Client: What makes the tyrosine next to the end of this target so distinctive as a place for an antibody to grip?

Consultant: It offers a broad aromatic face with a polar tip, and it sits between a lysine-bearing loop and a terminal tryptophan. In the starting complex, the heavy chain gathers around it while the light chain covers the neighboring helix end. The target is an archaeal winged helix-turn-helix protein, a fold best known for binding DNA.

Client: These are the sequences I have, with each antibody chain numbered straight through from its first residue.
Target: MHDYSDEELKAHMLYKLARKNRWGGKHTELINVRSALPKEQRHHAERLAKELADAGFLTWLKKTGQIHVSLQSGRRQEIVGFVEKYLGKQYW
Starting antibody, heavy and light variable domains: VH: QVQLQETGGGLVQPGGSMKISCVTSGFSSDNTAVSWVRQSPGKGLEWVAEIVNINNGETTYYAPSVKGRFTVSRDDSQNMVYLQMNNLRAEDTGIYYCAQIDLKKRSMDYWGQGTTVTVSS VL: DIVLTQTPLTLPVSPGQRATISCRASQSLKVPDKNLLNWYQQKPGQPPKLLVHAASKLASGVPARFSGSGSGTDFTLTIHPVEPEDFATYYCQQAFGLSWTFGGGTKLEIK

The two are predicted to dock like this:
């Protein structure tokens, strides 16, 4: 059983989006990001994505009742720094 | 087969400079990471520098104890990794190893035999 | 930097016995799905040799008598049974930070 903090969960979500190359207009459904979280913590995904969008790290787009997200291209250094703070050095 | 071999160690006076080399072969990917690790009787093993080459990009990292004095670099055409050491101090004395980092394991999987650097008056 | 504290500094054991070596980190090394802590063996006159990565995964060719365990800040390397070729110095190393660091080492000695 994992009990990750909000910050650790956010880092995991950002990392998955970066690994899938989802920057700027390259949106993906939030459900695809939600699956990167431990099963028992996935219910936090929408709240955390909204917090990341409010902080300027994610774009937020609602299509046909589905939430789509992508990484803010202008915030790449800050996003990488956040991910590495909580997930350690990555070989991007 | 992955092989690494260090060369260029020797005696140098405090404040001096030295460049040591790591000959690499058998790497299975153009995405590589190589570290320099030194060892002294009083300090054990100390990671000092790393060079990462991924997707034609290059990133370097340094331990605080050497940052600003040491520079790691790579010459892909000669399969060489270098460590330029400037403003050397007695505490830089030791055996210097180069090691290949496995990018997925995040571990130093293959090591050279080491070259000795002695900083002494 | 992340400090790794190994205990004991010297561990006398007889062949056939169990050896237990501890590594404590100054901050958690836990990331999703793994702990970024490695173990190396070093014999005199040789470079270090990777034994364990991700706290518990044996490197290729490492005998099953070696095992790693632990999570977060507390990690253990266990050798059971100790064989004569296992007398060496053992180091933990963290791969979480931008700067990697080693523990001070544990010398496994014949009792």
């Amino acid at each position: 059983m994992h009990d990750y903090s909000d910050e650790e969960l956010k880092a995991h979500m950002l990392y998955k989006l970066a690994r899938k190359n989802r920057w700027g207009g390259k949106h993906t459904e939030l459900i695809n990001v939600r699956s990167a979280l431990p099963k028992e913590q996935r219910h936090h995904a929408e709240r955390l994505a909204k917090e990341l969008a409010d902080a300027g790290f994610l774009t937020w787009l609602k299509k046909t009742g589905q939430i789509h997200v992508s990484l803010q291209s202008g915030r790449r250094q800050e996003i990488v720094g956040f991910v590495e703070k909580y997930l350690g050095k990555q070989y991007w | 087969q992955v092989q690494l071999q260090e060369t260029g160690g020797g005696l140098v006076q405090p404040g001096g400079s030295m460049k040591i080399s790591c000959v690499t072969s058998g790497f299975s990917s153009d995405n590589t990471a190589v570290s320099w690790v030194r060892q002294s009787p009083g300090k054990g093993l100390e990671w000092v520098a790393e060079i990462v080459n991924i997707n034609n990009g290059e990133t370097t990292y340094y331990a605080p104890s050497v940052k600003g004095r040491f520079t790691v670099s790579r010459d892909d055409s000669q399969n060489m990794v270098y460590l330029q050491m400037n403003n050397l101090r007695a505490e830089d004395t030791g055996i210097y190893y180069c090691a290949q980092i496995d990018l997925k394991k995040r571990s130093m999987d293959y090591w050279g035999q080491g070259t000795t650097v002695t900083v002494s008056s | 930097d992340i400090v790794l504290t190994q205990t004991p500094l010297t561990l006398p054991v007889s062949p056939g016995q169990r050896a237990t070596i501890s590594c404590r980190a100054s901050q958690s090394l836990k990331v999703p799905d793994k702990n970024l802590l490695n173990w190396y063996q070093q014999k005199p006159g040789q470079p270090p040799k990777l034994l364990v990565h991700a706290a518990s995964k044996l490197a290729s060719g490492v005998p099953a008598r070696f095992s790693g365990s632990g999570s977060g800040t507390d990690f253990t390397l266990t050798i059971h049974p100790v064989e004569p070729e296992d007398f060496a110095t053992y180091y933990c190393q963290q791969a979480f930070g931008l700067s990697w660091t080693f523990g001070g080492g544990t010398k496994l000695e014949i009792k």

Consultant: That tyrosine is target Tyr91. Structures and outcomes alike are computed, each verdict coming from a comparison of predicted interfaces, and nothing here is measured. The starting antibody is the first reference.

Client: Take H:Leu103Arg/L:Val31Ile, one change in CDR-H3 and one in CDR-L1. Does this design bind the target more tightly than the reference does?

Consultant: No, it is predicted to bind just as tightly, so the reference stays. H:Leu103 packs against target Tyr91; arginine still does, and its side chain adds a hydrogen bond to that residue's backbone. L:Ile31 keeps valine's packing on target Leu87. The backbone of L:Asp33 also gains a bond to target Tyr4. The flat result probably reflects how much of the original packing survives.

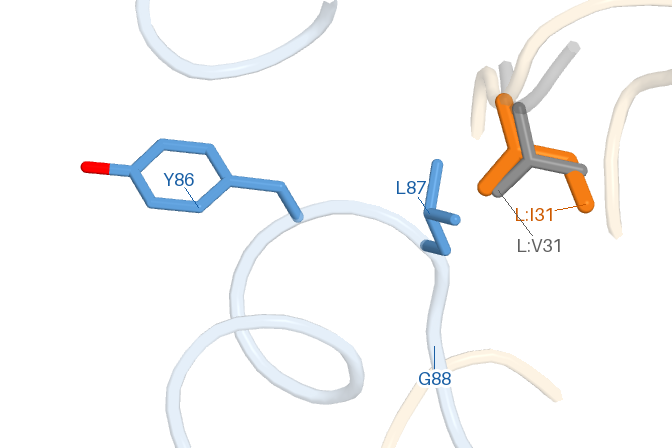
Close-up of L:Val31Ile near target Tyr86, Leu87 and Gly88, with the old side chain gray, the new one orange and the target's residues blue. These views use one predicted model apiece and draw its polar contacts as dashes; the text follows the consensus of the predictions, so the two can differ.

Client: We are trying to decide which designs to keep, so may I ask about H:Ile54Lys/H:Leu103Pro/L:Phe96Arg, in CDR-H2, CDR-H3 and CDR-L3? Should it bind worse than the reference?

Consultant: No, it should bind better by prediction, and all three changes carry forward. H:Ile54 packs on target Tyr91 and Trp92, whereas lysine has no lasting contact. H:Pro103 still packs on Tyr91. L:Phe96 covers target Tyr86, Leu87 and Gly88 and pairs backbone to backbone with Lys89; arginine gives that up for a side-chain hydrogen bond to the backbone of Lys85. Around them, H:Ala33 and H:Glu50 now pack on Tyr91 and H:Asn56 on Trp92, while H:Arg106 loses its bond to Gln90. The closer heavy-chain packing may help, but the gain can't be assigned to any single change.

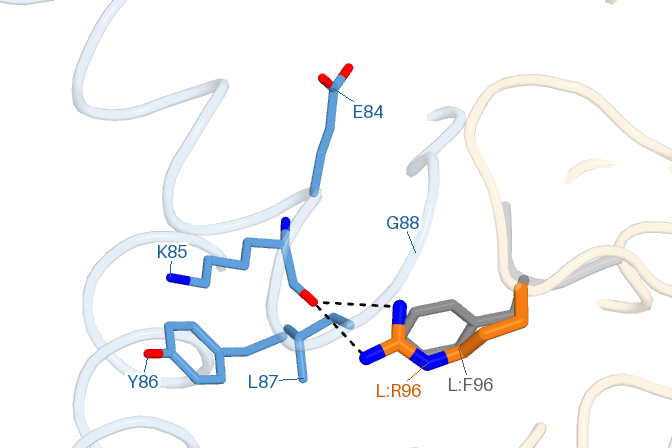
Close-up of L:Phe96Arg near target Glu84, Lys85, Tyr86, Leu87 and Gly88.

Client: On that new reference, would H:Ile101Leu/L:Asp33Leu, in CDR-H3 and CDR-L1, be considered an affinity-maturing change?

Consultant: No, it is predicted to erode affinity badly, and the reference stays. H:Ile101 packs on target Tyr91. L:Asp33 packs on target Tyr4 and hydrogen-bonds to it through both side chain and backbone. With both leucines in place, the prediction settles on no trustworthy arrangement, so their contacts can't be read. A bulkier, greasy side chain may suit position 33 poorly, though the partner change could equally be at fault.

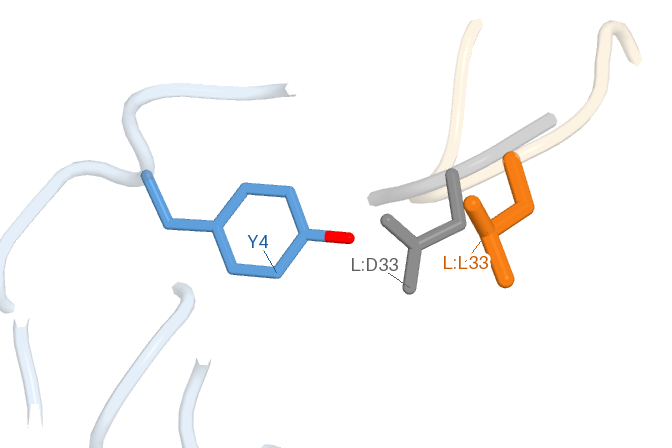
Close-up of L:Asp33Leu near target Tyr4.

Client: Does L:Pro32Asn/L:Arg96Leu, in CDR-L1 and CDR-L3, bind more tightly than the reference does?

Consultant: No, far less tightly, according to the prediction, so neither change is kept. L:Pro32 packs among target Tyr4, Glu8, His12 and Leu87, and the L:Arg96 side chain bonds to the backbone of Lys85. The variant's placement is too uncertain to show what replaces them. Leucine can't hydrogen-bond through its side chain, which probably contributes, but the two changes aren't separated.

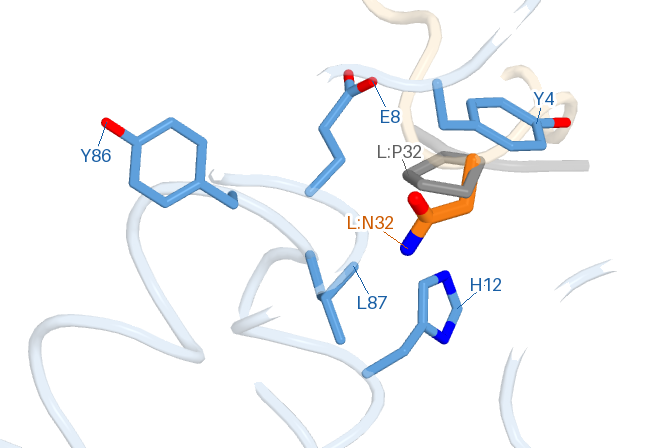
Close-up of L:Pro32Asn, laid onto the earlier design's pose, near target Tyr4, Glu8, His12, Tyr86 and Leu87.

Client: For the keep-or-drop list, should H:Pro103Ala/L:Arg96Ser, both in the third CDRs, bind worse than the reference?

Consultant: Yes, much worse than the reference, by prediction, and it is dropped. H:Pro103 packs on target Tyr91, and L:Arg96 holds the backbone of Lys85. No reliable interface emerges for alanine and serine. Serine is polar but much shorter than arginine, so it may not reach the same partner; alanine's smaller surface could matter too.

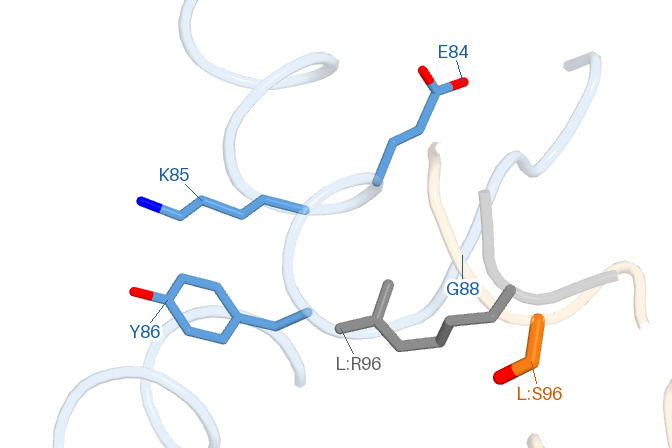
Close-up of L:Arg96Ser near target Glu84, Lys85, Tyr86 and Gly88.

Client: Would H:Arg106Lys/L:Arg96Tyr/L:Trp100Ile, one change in CDR-H3 and two in CDR-L3, be affinity-maturing?

Consultant: No, it is expected to erode affinity, and the reference stands. The H:Arg106 side chain bonds to the backbones of target Leu87 and Lys89 while packing on Tyr91. Lysine keeps the Lys89 bond and the packing, and reaches Gln90 instead of Leu87. L:Tyr96 trades the Lys85 bond for packing on Gly88 and backbone pairing with Lys89. L:Trp100 packs on Lys89 and Tyr91, which isoleucine only grazes. The whole antibody shifts: H:Asn56 gains a side-chain bond to the backbone of Trp92, and L:Leu98 leaves Glu84. The lost arginine bonds may explain the decline, but three changes are entangled.

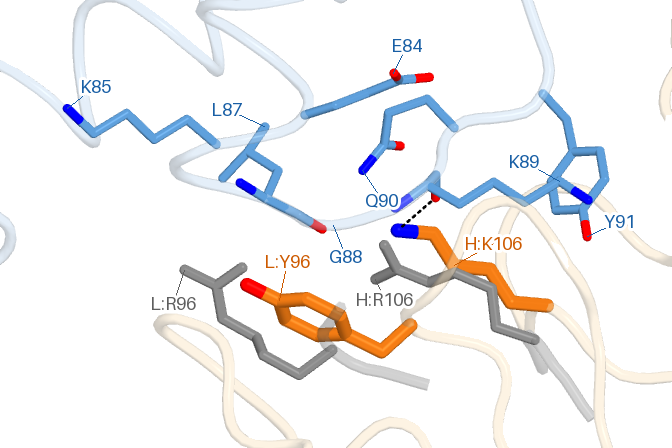
Close-up of H:Arg106Lys and L:Arg96Tyr near target Glu84, Lys85, Leu87, Gly88, Lys89, Gln90 and Tyr91.

Client: Does H:Arg106Glu/L:Asp33Phe/L:Leu98Trp, in CDR-H3, CDR-L1 and CDR-L3, bind more tightly than the reference?

Consultant: No, it is predicted to bind far less tightly, so nothing changes in the reference. There, H:Arg106 makes the backbone bonds just described, L:Asp33 engages target Tyr4, and L:Leu98 packs on Glu84 and Lys89 while its backbone bonds to Lys89. The variant gives no dependable contacts to compare. Glutamate is shorter than arginine and carries the opposite charge, so it is probably a poor stand-in, but the other two changes may share the blame.

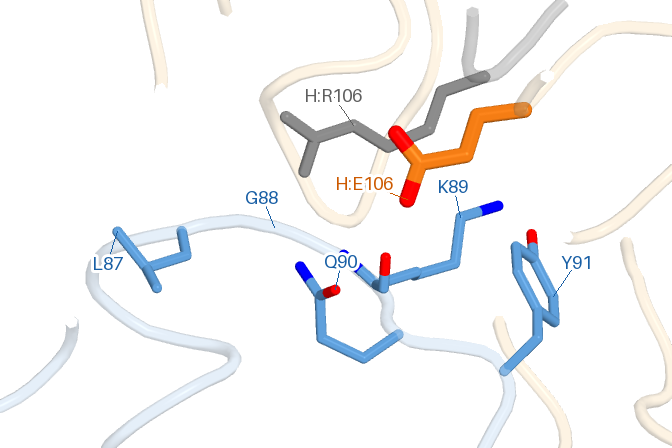
Close-up of H:Arg106Glu near target Leu87, Gly88, Lys89, Gln90 and Tyr91.

Client: Again with keeping designs in mind, should H:Arg106Gln/L:Trp100Gln, in CDR-H3 and CDR-L3, bind worse than the reference?

Consultant: No, about the same as the reference, on the predictions, and it isn't adopted. H:Gln106 retains the side-chain bond to the backbone of target Lys89 and the packing on Tyr91, but loses Leu87. L:Gln100 replaces tryptophan's packing on Lys89 and Tyr91 with a hydrogen bond to Tyr91. The backbones of H:Asn56 and L:Arg96 gain bonds to Arg76 and Lys89, while that of L:Asp33 loses Tyr4. Glutamine's ability to hydrogen-bond probably helps limit the damage at both positions.

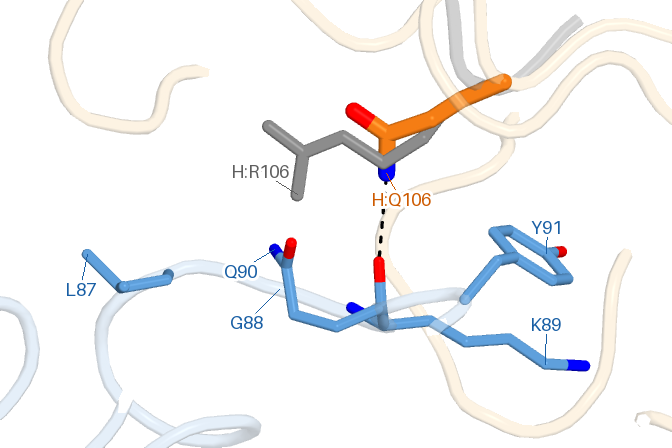
Close-up of H:Arg106Gln near target Leu87, Gly88, Lys89, Gln90 and Tyr91.

Client: Would H:Pro103Phe/L:Pro32Asn, in CDR-H3 and CDR-L1, mature affinity?

Consultant: No, it is predicted to erode it, and the reference is unchanged. H:Phe103 still packs on target Tyr91. L:Asn32 bonds to His12 but gives up proline's packing on Tyr4, Glu8, His12 and Leu87. Side chains of H:Asn56 and L:Arg96 gain bonds to the backbones of Tyr91 and Tyr86. Against that, H:Ala33 and H:Ile101 come away from Tyr91, and H:Arg106 loses Leu87. One polar bond probably doesn't repay the packing lost at position 32, though the phenylalanine may also disturb the loop.

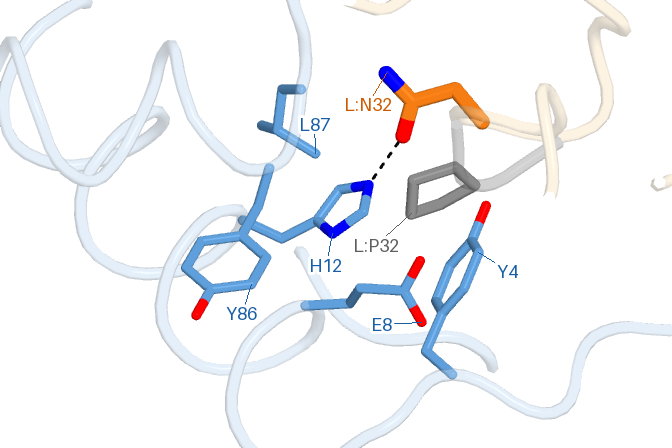
Close-up of L:Pro32Asn near target Tyr4, Glu8, His12, Tyr86 and Leu87.

Client: Does H:Asn55Leu/L:Trp100Ile, in CDR-H2 and CDR-L3, bind more tightly than the reference?

Consultant: Yes, more tightly, by prediction, and both changes join the reference. H:Asn55 has no lasting contact, while leucine lightly meets target Arg19, Asn21 and Trp92. L:Ile100 only skims Lys89 and Tyr91, where tryptophan packed. L:Arg96 gains backbone pairing with Lys89, and the backbone of L:Asp33 loses its bond to Tyr4. Leucine's greasy surface near Trp92 is a plausible source of the gain, but the pair was not split.

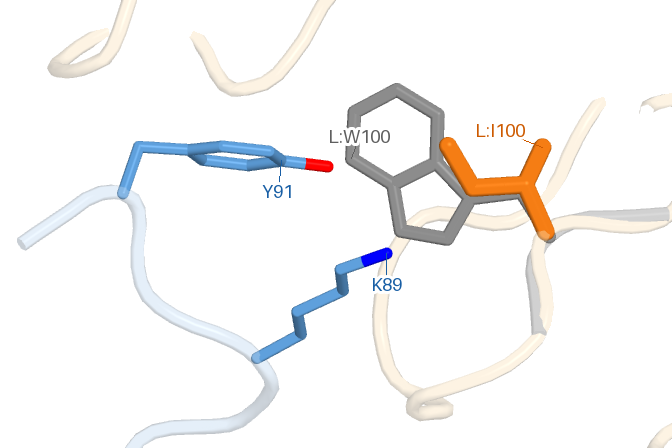
Close-up of L:Trp100Ile, with the old binder laid onto the new pose, near target Lys89 and Tyr91.

Client: With those two aboard, should H:Ile101Thr/H:Arg106Leu, both in CDR-H3, bind worse than the reference?

Consultant: Yes, far worse than the reference, the predictions suggest, so the reference holds. H:Ile101 packs on target Tyr91, and H:Arg106 adds packing there plus side-chain bonds to the backbones of Leu87 and Lys89. The replacements yield no readable interface. Leucine can't make arginine's hydrogen bonds, a likely weakness, while threonine offers less greasy surface; their shares are unknown.

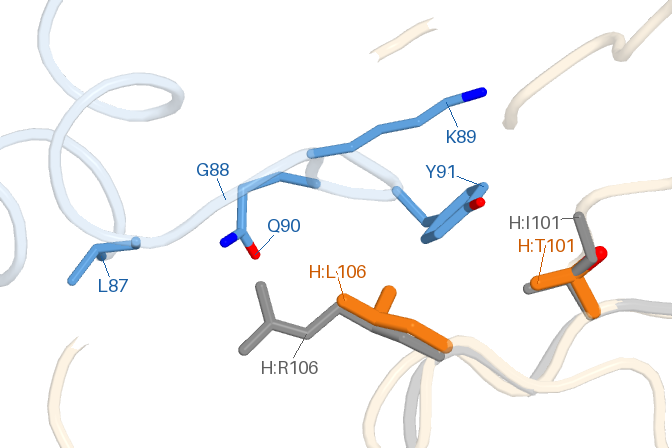
Close-up of H:Arg106Leu and H:Ile101Thr, laid onto the earlier design's pose, near target Leu87, Gly88, Lys89, Gln90 and Tyr91.

Client: Would L:Pro32Phe/L:Gly97Asp, in CDR-L1 and CDR-L3, be an affinity-maturing change?

Consultant: No, it is predicted to erode affinity severely, and neither change is kept. Yet L:Phe32 retains proline's packing on target Tyr4, Glu8, His12 and Leu87, and adds Pro38. L:Asp97 touches Lys89 as lightly as glycine did. The only listed loss is the L:Asp33 side chain's bond to His2. These contacts don't explain so large a drop.

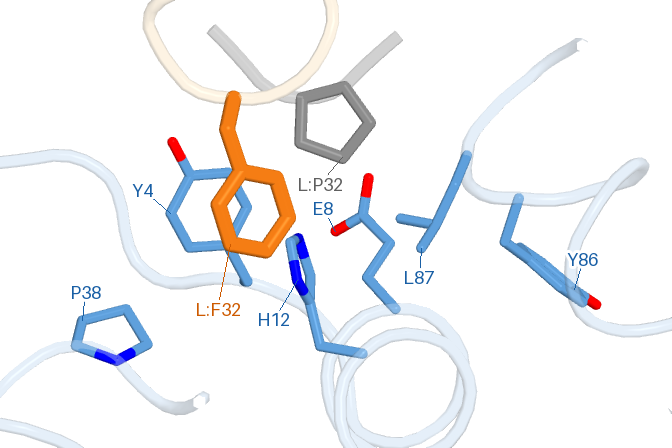
Close-up of L:Pro32Phe near target Tyr4, Glu8, His12, Pro38, Tyr86 and Leu87.

Client: Does H:Glu50Gln/H:Ile101Tyr, in CDR-H2 and CDR-H3, bind more tightly than the reference?

Consultant: No, far less tightly, as predicted, and the reference stays. H:Glu50 forms a salt bridge with target Lys89 and packs on Tyr91, where H:Ile101 packs too. The new interface can't be resolved with confidence. Glutamine has no charge to pair with the lysine, which probably hurts, but the larger tyrosine at 101 is an equally open suspect.

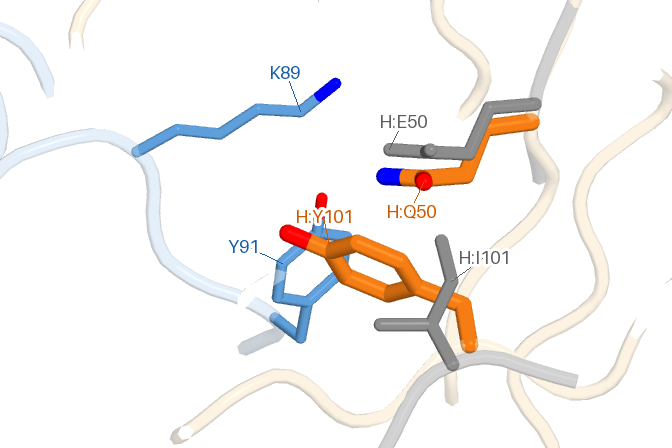
Close-up of H:Glu50Gln and H:Ile101Tyr, laid onto the earlier design's pose, near target Lys89 and Tyr91.

Client: Should H:Asn53Ser/H:Leu55Ala, both in CDR-H2, bind worse than the reference?

Consultant: Yes, worse than the reference, by prediction, so both are set aside. H:Asn53 brushes target Trp92, and H:Leu55 brushes Arg19, Asn21 and Trp92. Serine and alanine keep none of those contacts. Their smaller side chains probably leave this edge uncovered, though the two losses are not separated.

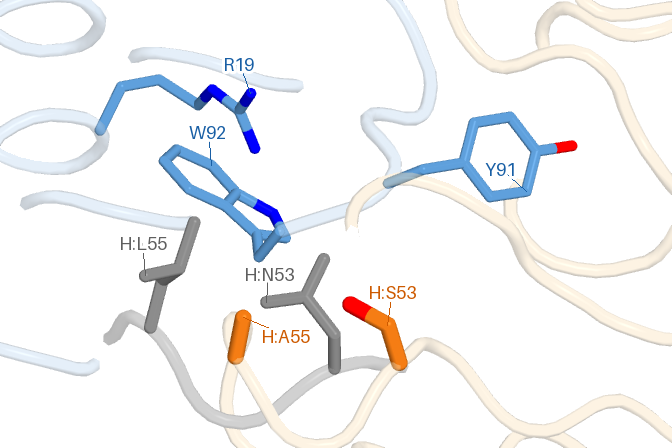
Close-up of H:Leu55Ala and H:Asn53Ser near target Arg19, Tyr91 and Trp92.

Client: Would H:Ala33Thr/L:Leu98Glu, in CDR-H1 and CDR-L3, mature affinity?

Consultant: No, the prediction is that it erodes affinity, and the reference remains. H:Thr33 still packs on target Tyr91. L:Glu98 keeps the backbone bond to Lys89 but loses leucine's packing on it, and H:Glu50 no longer packs on Tyr91. Lost packing is the likeliest reason, without showing which change matters more.

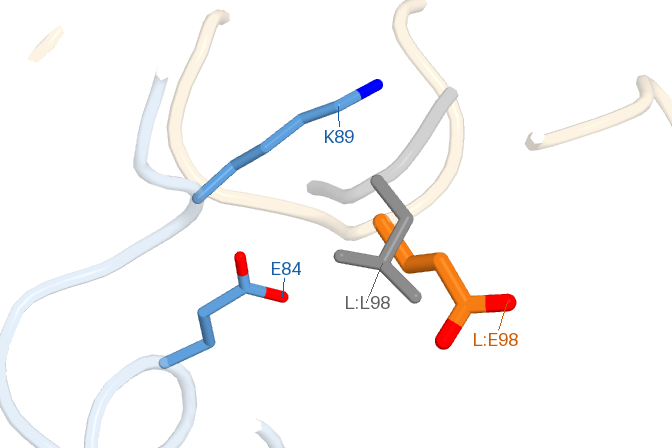
Close-up of L:Leu98Glu near target Glu84 and Lys89.

Client: Does H:Gly57Val/L:Asp33Gly, in CDR-H2 and CDR-L1, bind more tightly than the reference?

Consultant: Yes, far more tightly, by prediction, and both changes carry forward. Position 57 has no lasting target contact before or after. L:Asp33 gives up its side-chain bonds to target His2 and Tyr4 and its packing on Tyr4; glycine bonds to Tyr4 through its backbone. Elsewhere, H:Lys54 forms a salt bridge with Glu84, and H:Leu55 packs on Ala18. That new pairing of opposite charges may account for part of the gain, but credit can't be divided between the valine and the glycine.

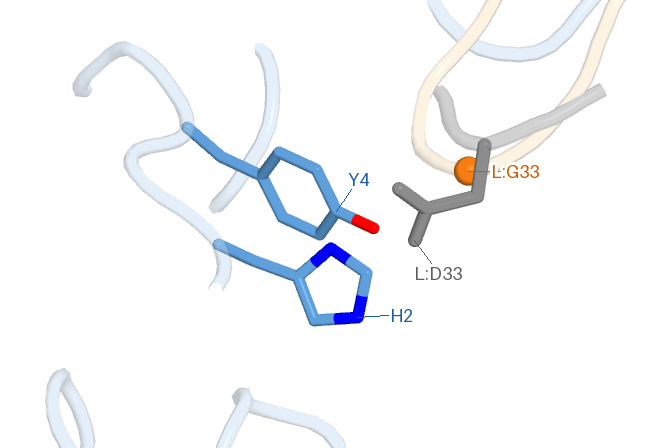
Close-up of L:Asp33Gly near target His2 and Tyr4.

Client: On this updated reference, should H:Pro103Thr/L:Ala95Asn, in CDR-H3 and CDR-L3, bind worse?

Consultant: Yes, far worse than the reference, according to the predictions, and neither is kept. H:Pro103 lightly touches target Tyr91, while threonine packs on it. L:Ala95 grazes Lys89, while asparagine packs on and hydrogen-bonds to Tyr91. H:Tyr61 also gains packing and a bond at Glu84. In exchange, H:Arg106 loses its bond to the backbone of Leu87, L:Val31 leaves Leu87 and L:Pro32 leaves Tyr4. Those losses may matter, but the contacts alone don't explain the size of the fall.

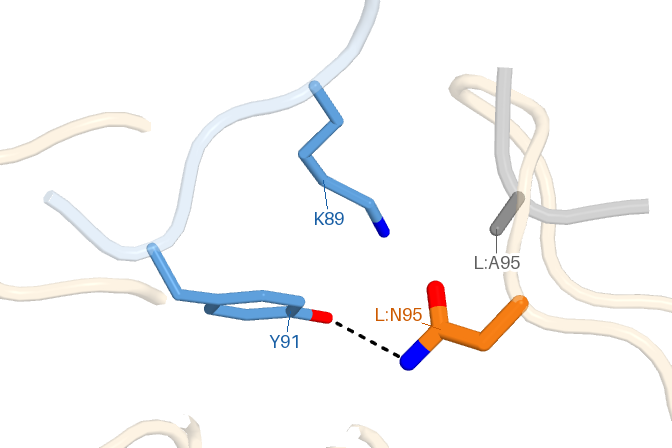
Close-up of L:Ala95Asn near target Lys89 and Tyr91.

Client: Which design does that leave as the best?

Consultant: The one carrying H:Ile54Lys/H:Asn55Leu/H:Gly57Val/H:Leu103Pro and L:Asp33Gly/L:Phe96Arg/L:Trp100Ile. It is predicted to bind far better than the starting antibody.
Best design, heavy and light variable domains: VH: QVQLQETGGGLVQPGGSMKISCVTSGFSSDNTAVSWVRQSPGKGLEWVAEIVNKLNVETTYYAPSVKGRFTVSRDDSQNMVYLQMNNLRAEDTGIYYCAQIDPKKRSMDYWGQGTTVTVSS VL: DIVLTQTPLTLPVSPGQRATISCRASQSLKVPGKNLLNWYQQKPGQPPKLLVHAASKLASGVPARFSGSGSGTDFTLTIHPVEPEDFATYYCQQARGLSITFGGGTKLEIK

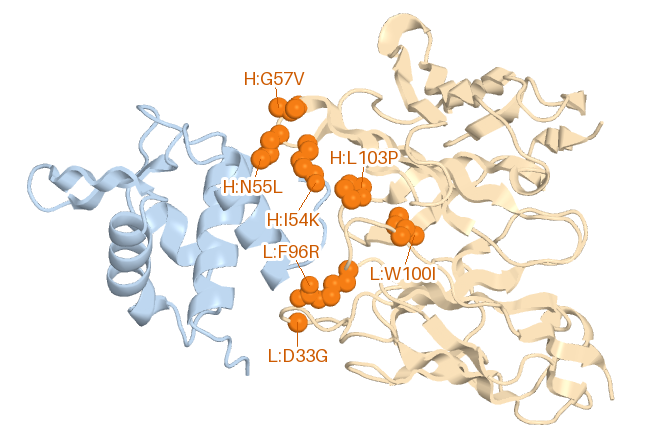
The whole final complex, with the target pale blue, the binder pale orange and the side chains that differ from the start shown as orange spheres.

Client: What, then, does this target want from a binder?

Consultant: The predictions favor a snug heavy-chain pocket around target Tyr91, built from H:Ala33, H:Val52 and H:Ile101, with acidic H:Glu50 paired to Lys89. Leucine, threonine and tyrosine at 101 all appear in designs that fall far behind, though always beside another change. At H:106, they favor a long side chain that can hydrogen-bond to the target's backbone: arginine is kept, glutamine holds level in its pair, lysine sits in a weaker design, and glutamate and leucine in much weaker ones.

At the rim, they favor H:Lys54 facing Glu84 and greasy H:Leu55 against Ala18 and Trp92. On the light chain, they favor compact L:Pro32 among Tyr4, Glu8, His12 and Leu87, glycine at 33, L:Arg96 reaching the backbone of Lys85, and greasy L:Leu98 on Lys89. Position L:100 looks more forgiving, since isoleucine appears in both a weaker and a stronger design.

What they advise against is bulky, greasy side chains at L:33, short or greasy replacements for L:Arg96, and swapping H:Pro103 for alanine, threonine or phenylalanine. Because every design combined changes, these are leanings for each position, not isolated effects.